# Editing a minibinder against PTS fructose transporter subunit IIA

The target was PTS fructose transporter subunit IIA from a Gammaproteobacteria bacterium.

Target sequence: MNQLEPTLDISRAHRFTGLMNKKKLFEKLAELLTLESGPSFHRVLDGLNAREKLGCTCIGKGVAIPHCKLSADTPVAAVMILDEPIKYGENDDNIVDIIFGLMVPVENCEQHLHLLSSIAKLCEQESWLDGLRCLKSDQEITAYLAATETSLGEFL

Starting binder: MSEERRERIEEMREFLREYQRLMMRYILERLANLRERFRERGEEEIERSIETVTRLVRIFRNDFTEERKRMEERIRRQ

Computed backbone of the complex, before any changes:
Amino acid sequence: MNQLEPTLDISRAHRFTGLMNKKKLFEKLAELLTLESGPSFHRVLDGLNAREKLGCTCIGKGVAIPHCKLSADTPVAAVMILDEPIKYGENDDNIVDIIFGLMVPVENCEQHLHLLSSIAKLCEQESWLDGLRCLKSDQEITAYLAATETSLGEFL
Amino acid sequence: MSEERRERIEEMREFLREYQRLMMRYILERLANLRERFRERGEEEIERSIETVTRLVRIFRNDFTEERKRMEERIRRQ
């Protein structure tokens, strides 16, 4: 039985203040997705921007799932919760305050779709999203996400 | 590989490309019609859920198209 196996690195889940726009958001996300052993910051940022140009990754309810595929050994995930929601779309009023960012190795296209689907399924639950928004500390956010990963294992 | 086999493979690739394109257009059209019907009925929660699904379908379509282009580019470089 396959598990939901791209491990969210919970140490990359943080609350942020003062991110003013989507450009600054993507720069910070690229920092969070950059490992010493993986693709460089500039490759991650370029990948995120290139994918976003194909079509906005906002899924509604204040959530976006920016992502990219790069030559890498392991997937990396980050969660950003914004105190000040930002405009996310070039041509619309999409307002986002929760970001699930992903860098996925190009060799794992099935895991890519599986991970995005799992995140989207969680985000269908507005009560879960509201619970996440109410958390004040990184420690609380980490615990909340860890409990969710346990619950996802029950669905597989 | 014979020239006839290569031609059949390429015809199959073109068919699958066009089938995917038409299927995605049909699905997105039906989602738009459903969204409008529930919007007209004042069902805001349902409308937002349909919008979320519509956005997810577009995200998956774009991801699939990107992956196909990446695979085609790799094949050209041999």
């Amino acid at each position: 039985m396959n598990q939901l196996e791209p491990t969210l690195d919970i140490s990359r889940a943080h609350r942020f203040t003062g991110l003013m726009n989507k450009k600054k958001l993507f720069e910070k996300l690229a920092e969070l997705l950059t490992l010493e052993s993986g693709p460089s910051f500039h490759r991650v940022l370029d990948g995120l921007n290139a994918r976003e140009k194909l079509g906005c990754t906002c899924i509604g309810k204040g959530v976006a799932i920016p992502h990219c595929k790069l030559s890498a050994d392991t997937p990396v995930a980050a969660v950003m919760i914004l105190d000040e929601p930002i405009k996310y779309g070039e041509n619309d009023d999409n307002i986002v305050d929760i970001i699930f960012g992903l860098m996925v190795p190009v060799e794992n296209c099935e895991q890519h779709l599986h991970l995005l689907s799992s995140i989207a399924k969680l985000c269908e639950q507005e009560s879960w999203l509201d619970g996440l928004r109410c958390l004040k500390s990184d420690q609380e956010i980490t615990a909340y996400l860890a409990a969710t990963e346990t619950s996802l294992g029950e669905f597989l | 590989m014979s020239e006839e086999r290569r031609e059949r493979i390429e015809e199959m690739r073109e068919f699958l490309r066009e089938y995917q394109r038409l299927m995605m257009r049909y699905i997105l059209e039906r989602l738009a019609n459903l969204r409008e019907r529930f919007r007209e009925r004042g069902e805001e929660e349902i409308e937002r859920s349909i919008e979320t699904v519509t956005r997810l379908v577009r995200i998956f379509r774009n991801d699939f198209t990107e992956e196909r282009k990446r695979m085609e580019e790799r094949i050209r470089r041999q």

Every structure and effect described here was computed, and none has been confirmed by experiment.

## Round 1: E66H

With E66H, the binder was predicted to perform like the starting design, which remained the reference. On the binder's second helix, histidine lay against the target's Leu54 just as glutamate had, suggesting that this contact did not need a negative charge.

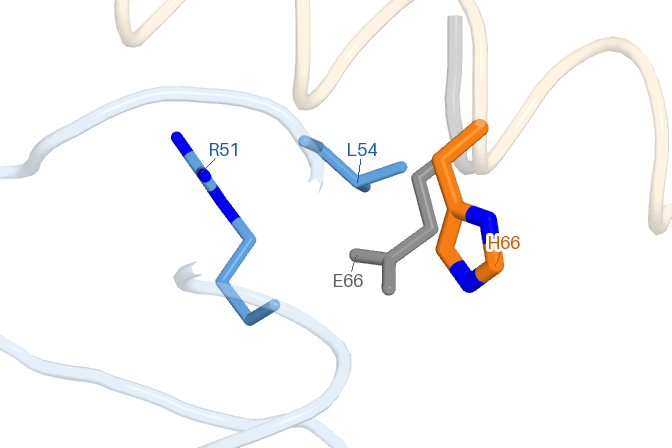
E66H beside the target's Arg51 and Leu54, with the old side chain gray, the new one orange and target residues blue. Only one of the repeated predictions is pictured each time, with dashes for its possible hydrogen bonds; the text counts only contacts that most of the models share.

## Round 2: T52I

The predicted affinity of the T52I variant came out even with the reference, which stood. This second-helix threonine had hydrogen-bonded to the backbone of the target's Ile59. Isoleucine instead packed against the target's Ile59, Lys61, Ala120, Cys123 and Glu124, so broader burial may have offset the lost bond.

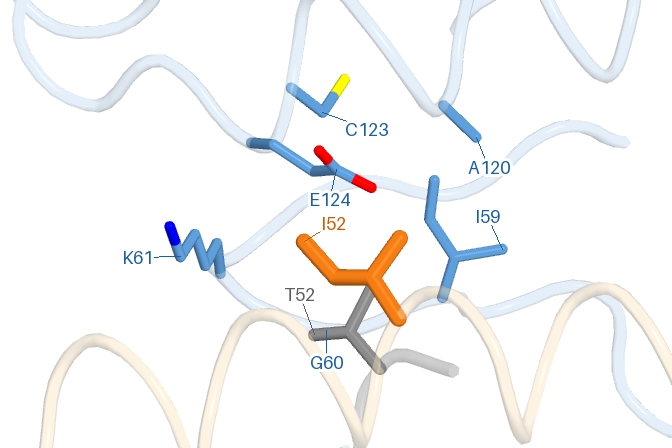
T52I among the target's Ile59, Lys61, Ala120, Cys123 and Glu124.

## Round 3: S49I and E67W

S49I with E67W gave a looser predicted binder and was dropped. The binder's Glu67 had formed a salt bridge with the target's Lys69 and touched its Cys109, whereas tryptophan only grazed them. Position 49 had little contact either way, making the lost charge pair the likelier cause.

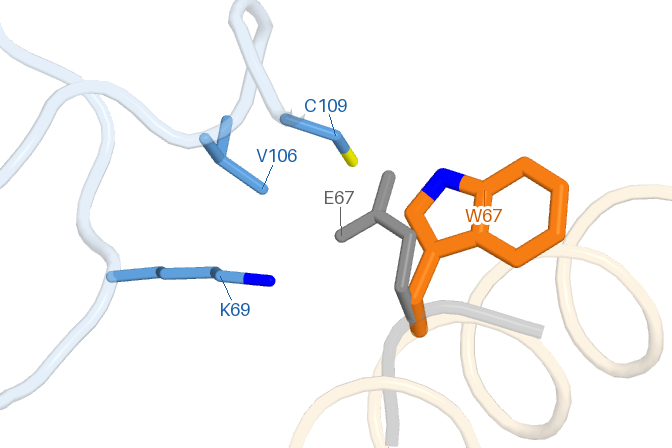
E67W near the target's Lys69, Val106 and Cys109.

## Round 4: I59L and N62R

Next to the reference, the I59L/N62R variant was predicted to bind far worse, and it was discarded. The binder's Ile59 had nestled against the target's Thr57 and Ile65, while its Asn62 hydrogen-bonded to the backbone of the target's Leu54. The variant could not be placed reliably on the target, leaving the cause unresolved.

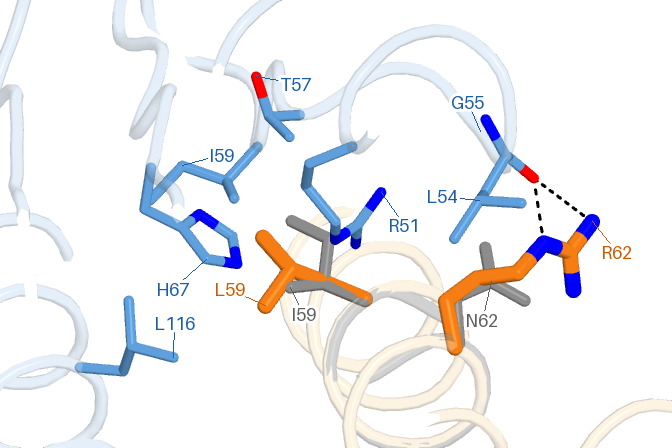
I59L and N62R with the target's Arg51, Leu54, Thr57 and Ile59.

## Round 5: R55Y

With R55Y, the binder was predicted to underperform the reference, so arginine stayed. Tyrosine preserved its hydrogen bond to the target's Asn94 and extended its packing from the target's Ile59 to the neighboring Cys58 and Gly60. These contacts did not explain the decline.

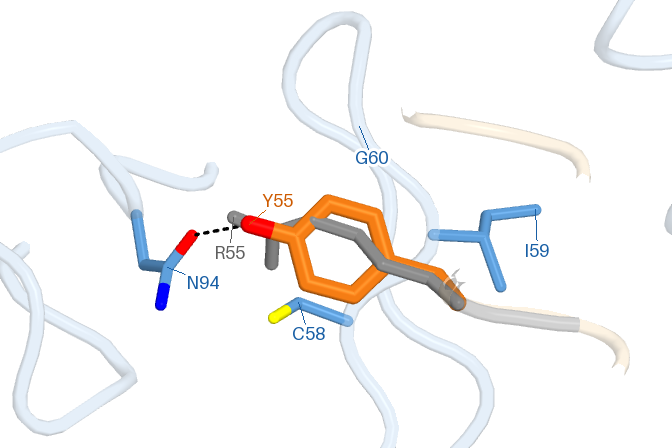
R55Y beside the target's Cys58, Ile59, Gly60 and Asn94.

## Round 6: N62Q, E66H and R70E

The predicted affinity of the N62Q/E66H/R70E variant came out ahead, and it became the reference. The binder's longer Gln62 exchanged a hydrogen bond to the target's Leu54 backbone for one to its Arg51, and packed against its Leu54 and Gly55. The binder's His66 stayed on Leu54, while its Glu70 gave up arginine's contact with the target's Val106. E66H alone had changed little, but no single edit could be credited.

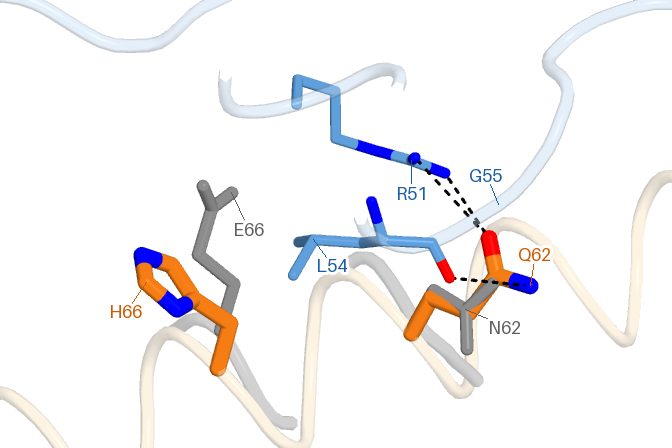
N62Q and E66H near the target's Arg51, Leu54 and Gly55.

## Round 7: E18I and R48W

E18I with R48W produced a looser predicted binder, and the pair was set aside. The binder's Arg48 had formed a salt bridge with the target's Glu126. Tryptophan spread over the target's Lys61, Glu124, Glu126 and Leu129, and the binder shifted position. First-helix position 18 had no lasting contact before or after, so the contacts offered no clear explanation.

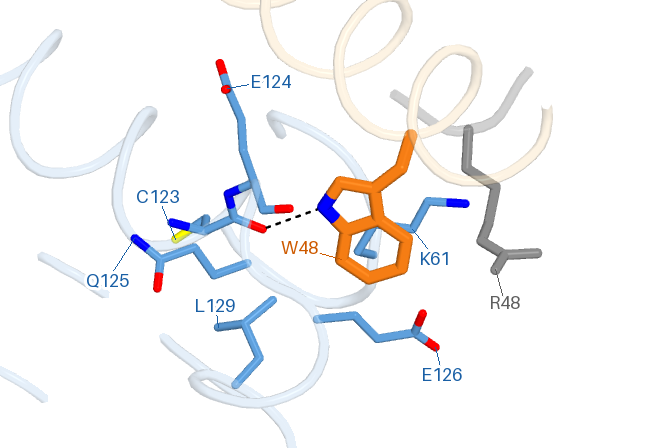
R48W among the target's Lys61, Glu124, Glu126 and Leu129.

## Round 8: R48W

The R48W variant was predicted to bind better and became the reference. In place of arginine's salt bridge, the indole lay against the target's Lys61, Glu124 and Glu126, with hydrogen bonding to the backbone of its Cys123 and Glu124. Tryptophan probably suited this site by offering both a broad face and a donor. The binder shifted, bringing first-helix Tyr19 onto the target's Cys109 and Leu113, and Leu22 onto its Glu110. By comparison, E18I appeared to have been the liability in round 7.

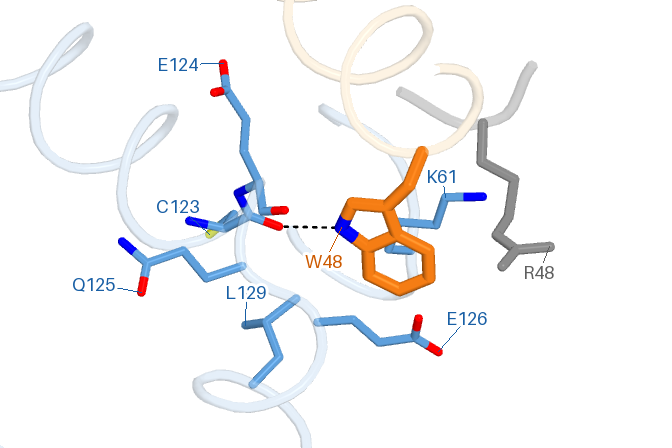
R48W with the target's Lys61, Cys123, Glu124 and Glu126.

## Round 9: L22F, W48I and D63E

With L22F, W48I and D63E, the binder was predicted to fall far short of the reference, which was retained. The binder's Ile48 touched only the target's Lys61, and its Phe22 moved from the target's Glu110 to Leu113 and His114. Its Glu63 preserved aspartate's bonds to the target's Arg51, His67 and His112. Losing the indole was a plausible cause, although the first helix also lost packing.

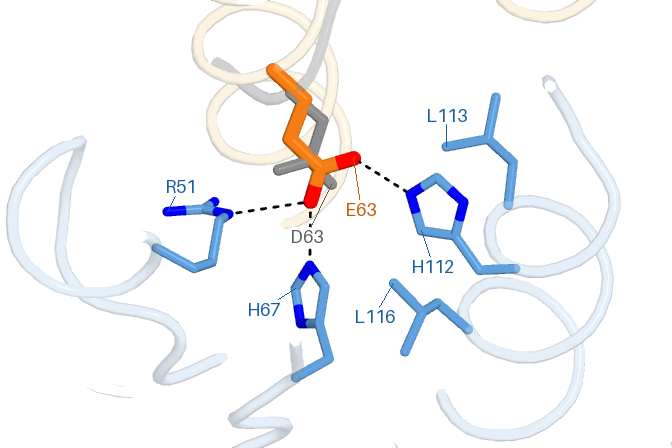
D63E facing the target's Arg51, His67 and His112.

## Round 10: T52I and E67D

The predicted affinity of the T52I/E67D variant came out level, leaving the reference unchanged. The binder's shorter Asp67 still paired with the target's Lys69. Its Ile52 added the target's Lys61 and Cys123 to threonine's contacts, but first-helix packing against the target's Leu113 diminished, perhaps cancelling any gain.

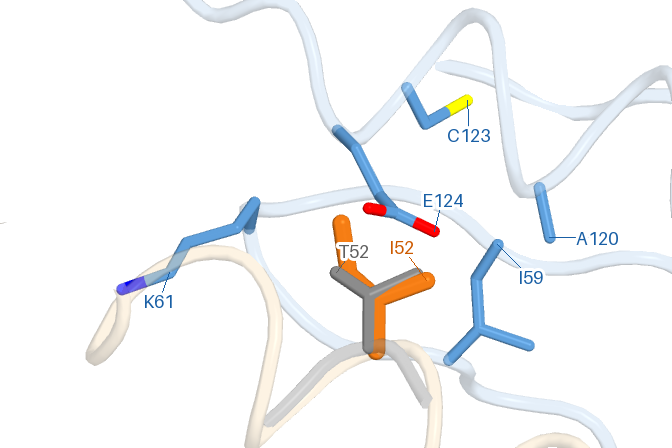
T52I beside the target's Ile59, Lys61, Ala120, Cys123 and Glu124.

## Round 11: Y19R and W48L

Y19R with W48L gave a far looser predicted binder and was rejected. The binder's Arg19 abandoned tyrosine's place on the target's Cys109 and Leu113, a nonpolar patch ill suited to a charge. Its Leu48 reached only the target's Ala120 and lacked the indole's donor. Either loss could have contributed.

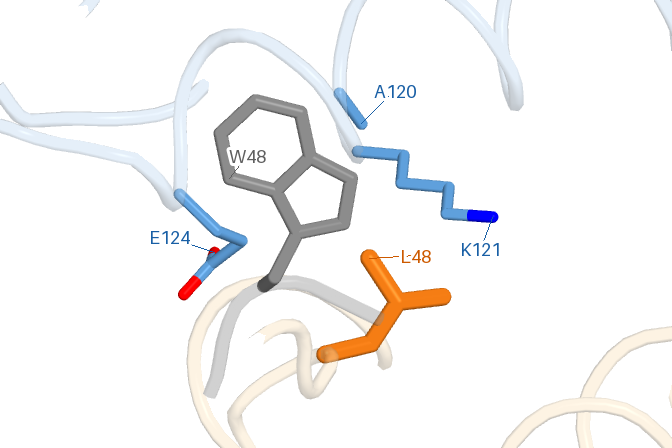
W48L near the target's Ala120, Lys121 and Glu124, with the old binder laid onto the new pose.

## Round 12: Y19W, T52M and R58L

Next to the reference, the Y19W/T52M/R58L variant was predicted to bind worse and was not kept. The binder's Trp19 lost tyrosine's contacts despite being aromatic, and its Leu58 could not replace arginine's hydrogen bonds to the backbone of the target's Cys56 and Cys58. Its Met52 gained the target's Lys61 and Cys123 but left Ala120, apparently without making up for the losses.

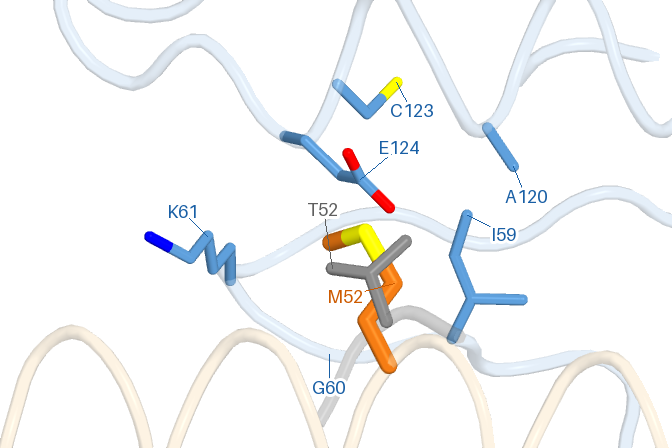
T52M among the target's Ile59, Lys61, Ala120, Cys123 and Glu124.

## Round 13: R37H and R55K

With R37H and R55K, the binder was predicted to underperform by a wide margin, and both edits were dropped. Its Lys55 kept the charge and the contact with the target's Ile59, but lost Gly60 and the hydrogen bond to Asn94. First-helix His37 lost arginine's glancing contact with the target's Glu124 and Gln125. Charge alone seemed insufficient at position 55, though the edits were not separated.

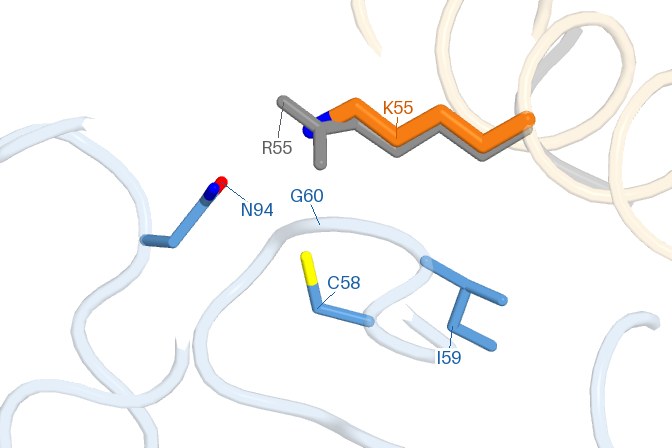
R55K near the target's Ile59, Gly60 and Asn94.

## Round 14: R41G and T52I

The predicted affinity of the R41G/T52I variant came out ahead, making it the reference. The binder's Ile52 left the target's Ile59, kept Ala120 and Glu124, and gained Lys61 and Cys123. Loop position 41 made no stable contact as either residue, but the binder's nearby Arg37 gained a salt bridge to the target's Glu124. Since T52I had brought no gain earlier, glycine may have helped by letting the helices settle differently, although it was never tested alone.

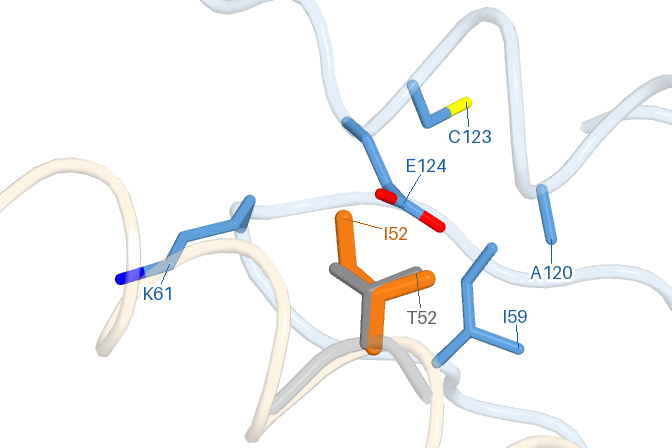
T52I with the target's Lys61, Ala120, Cys123 and Glu124.

## Round 15: V53E and R55M

V53E with R55M yielded a looser predicted binder and was not adopted. Where the binder's Val53 had only brushed the target's Glu124, glutamate brought like charges together. The binder's Met55 retained the target's Ile59 but lost Gly60 and Asn94. Repulsion and the missing hydrogen bond were both plausible costs.

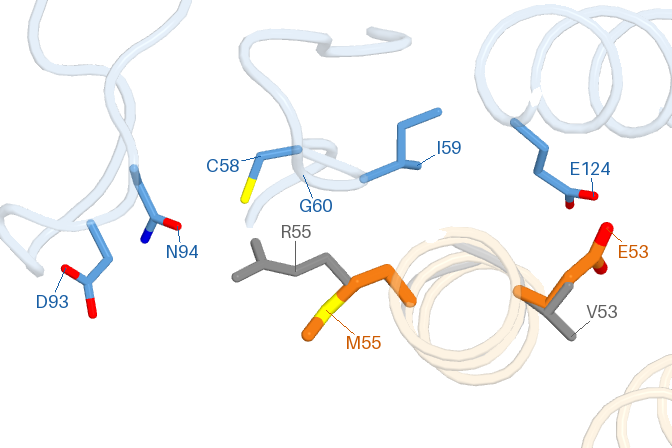
R55M and V53E near the target's Ile59, Gly60, Asn94 and Glu124.

## Round 16: S49T and Q62E

The S49T/Q62E variant was predicted to bind about as well as the reference, which stayed. The binder's Glu62 turned a hydrogen bond with the target's Arg51 into a salt bridge. Its Thr49 still touched the target's Glu124 but lost serine's hydrogen bond, so the effects may have balanced.

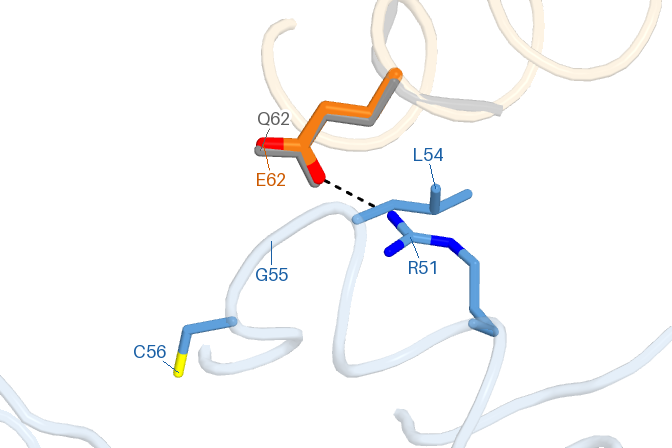
Q62E beside the target's Arg51, Leu54 and Gly55.

## The final design

The best design came from round 14 and carried R41G, R48W, T52I, N62Q, E66H and R70E. It was predicted to bind far better than the starting design, with a confidently modelled interface.

Final binder: MSEERRERIEEMREFLREYQRLMMRYILERLANLRERFREGGEEEIEWSIEIVTRLVRIFRQDFTHERKEMEERIRRQ

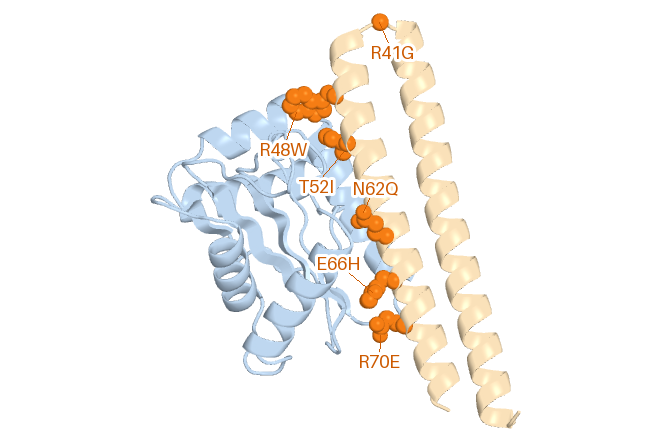
The final complex, with the target pale blue, the binder pale orange and side chains that differ from the start as orange spheres.

## What the target wants from a binder

The predictions favored tryptophan at binder position 48, covering the target's Lys61, Glu124 and Glu126, with Ile52 alongside when accompanied by Gly41. The binder's Tyr19, Leu56, Ile59 and Phe60 covered the largely nonpolar surface formed by the target's Ile65, Cys109, Leu113 and Leu116, although none was tested alone.

Among polar contacts, they favored arginine at binder position 55 by the target's Asn94, glutamine or glutamate at 62 facing its Arg51, and an acid at 67 facing its Lys69. The binder's Asp63 bonded to the target's Arg51, His67 and His112 in the best design.

They argued against replacing the binder's Arg55 and, less directly because edits came together, against aliphatic residues at 48, arginine or tryptophan at 19, isoleucine at 18, tryptophan at 67, an acid at 53 and the I59L/N62R pair. Additional contacts alone did not ensure better predicted binding.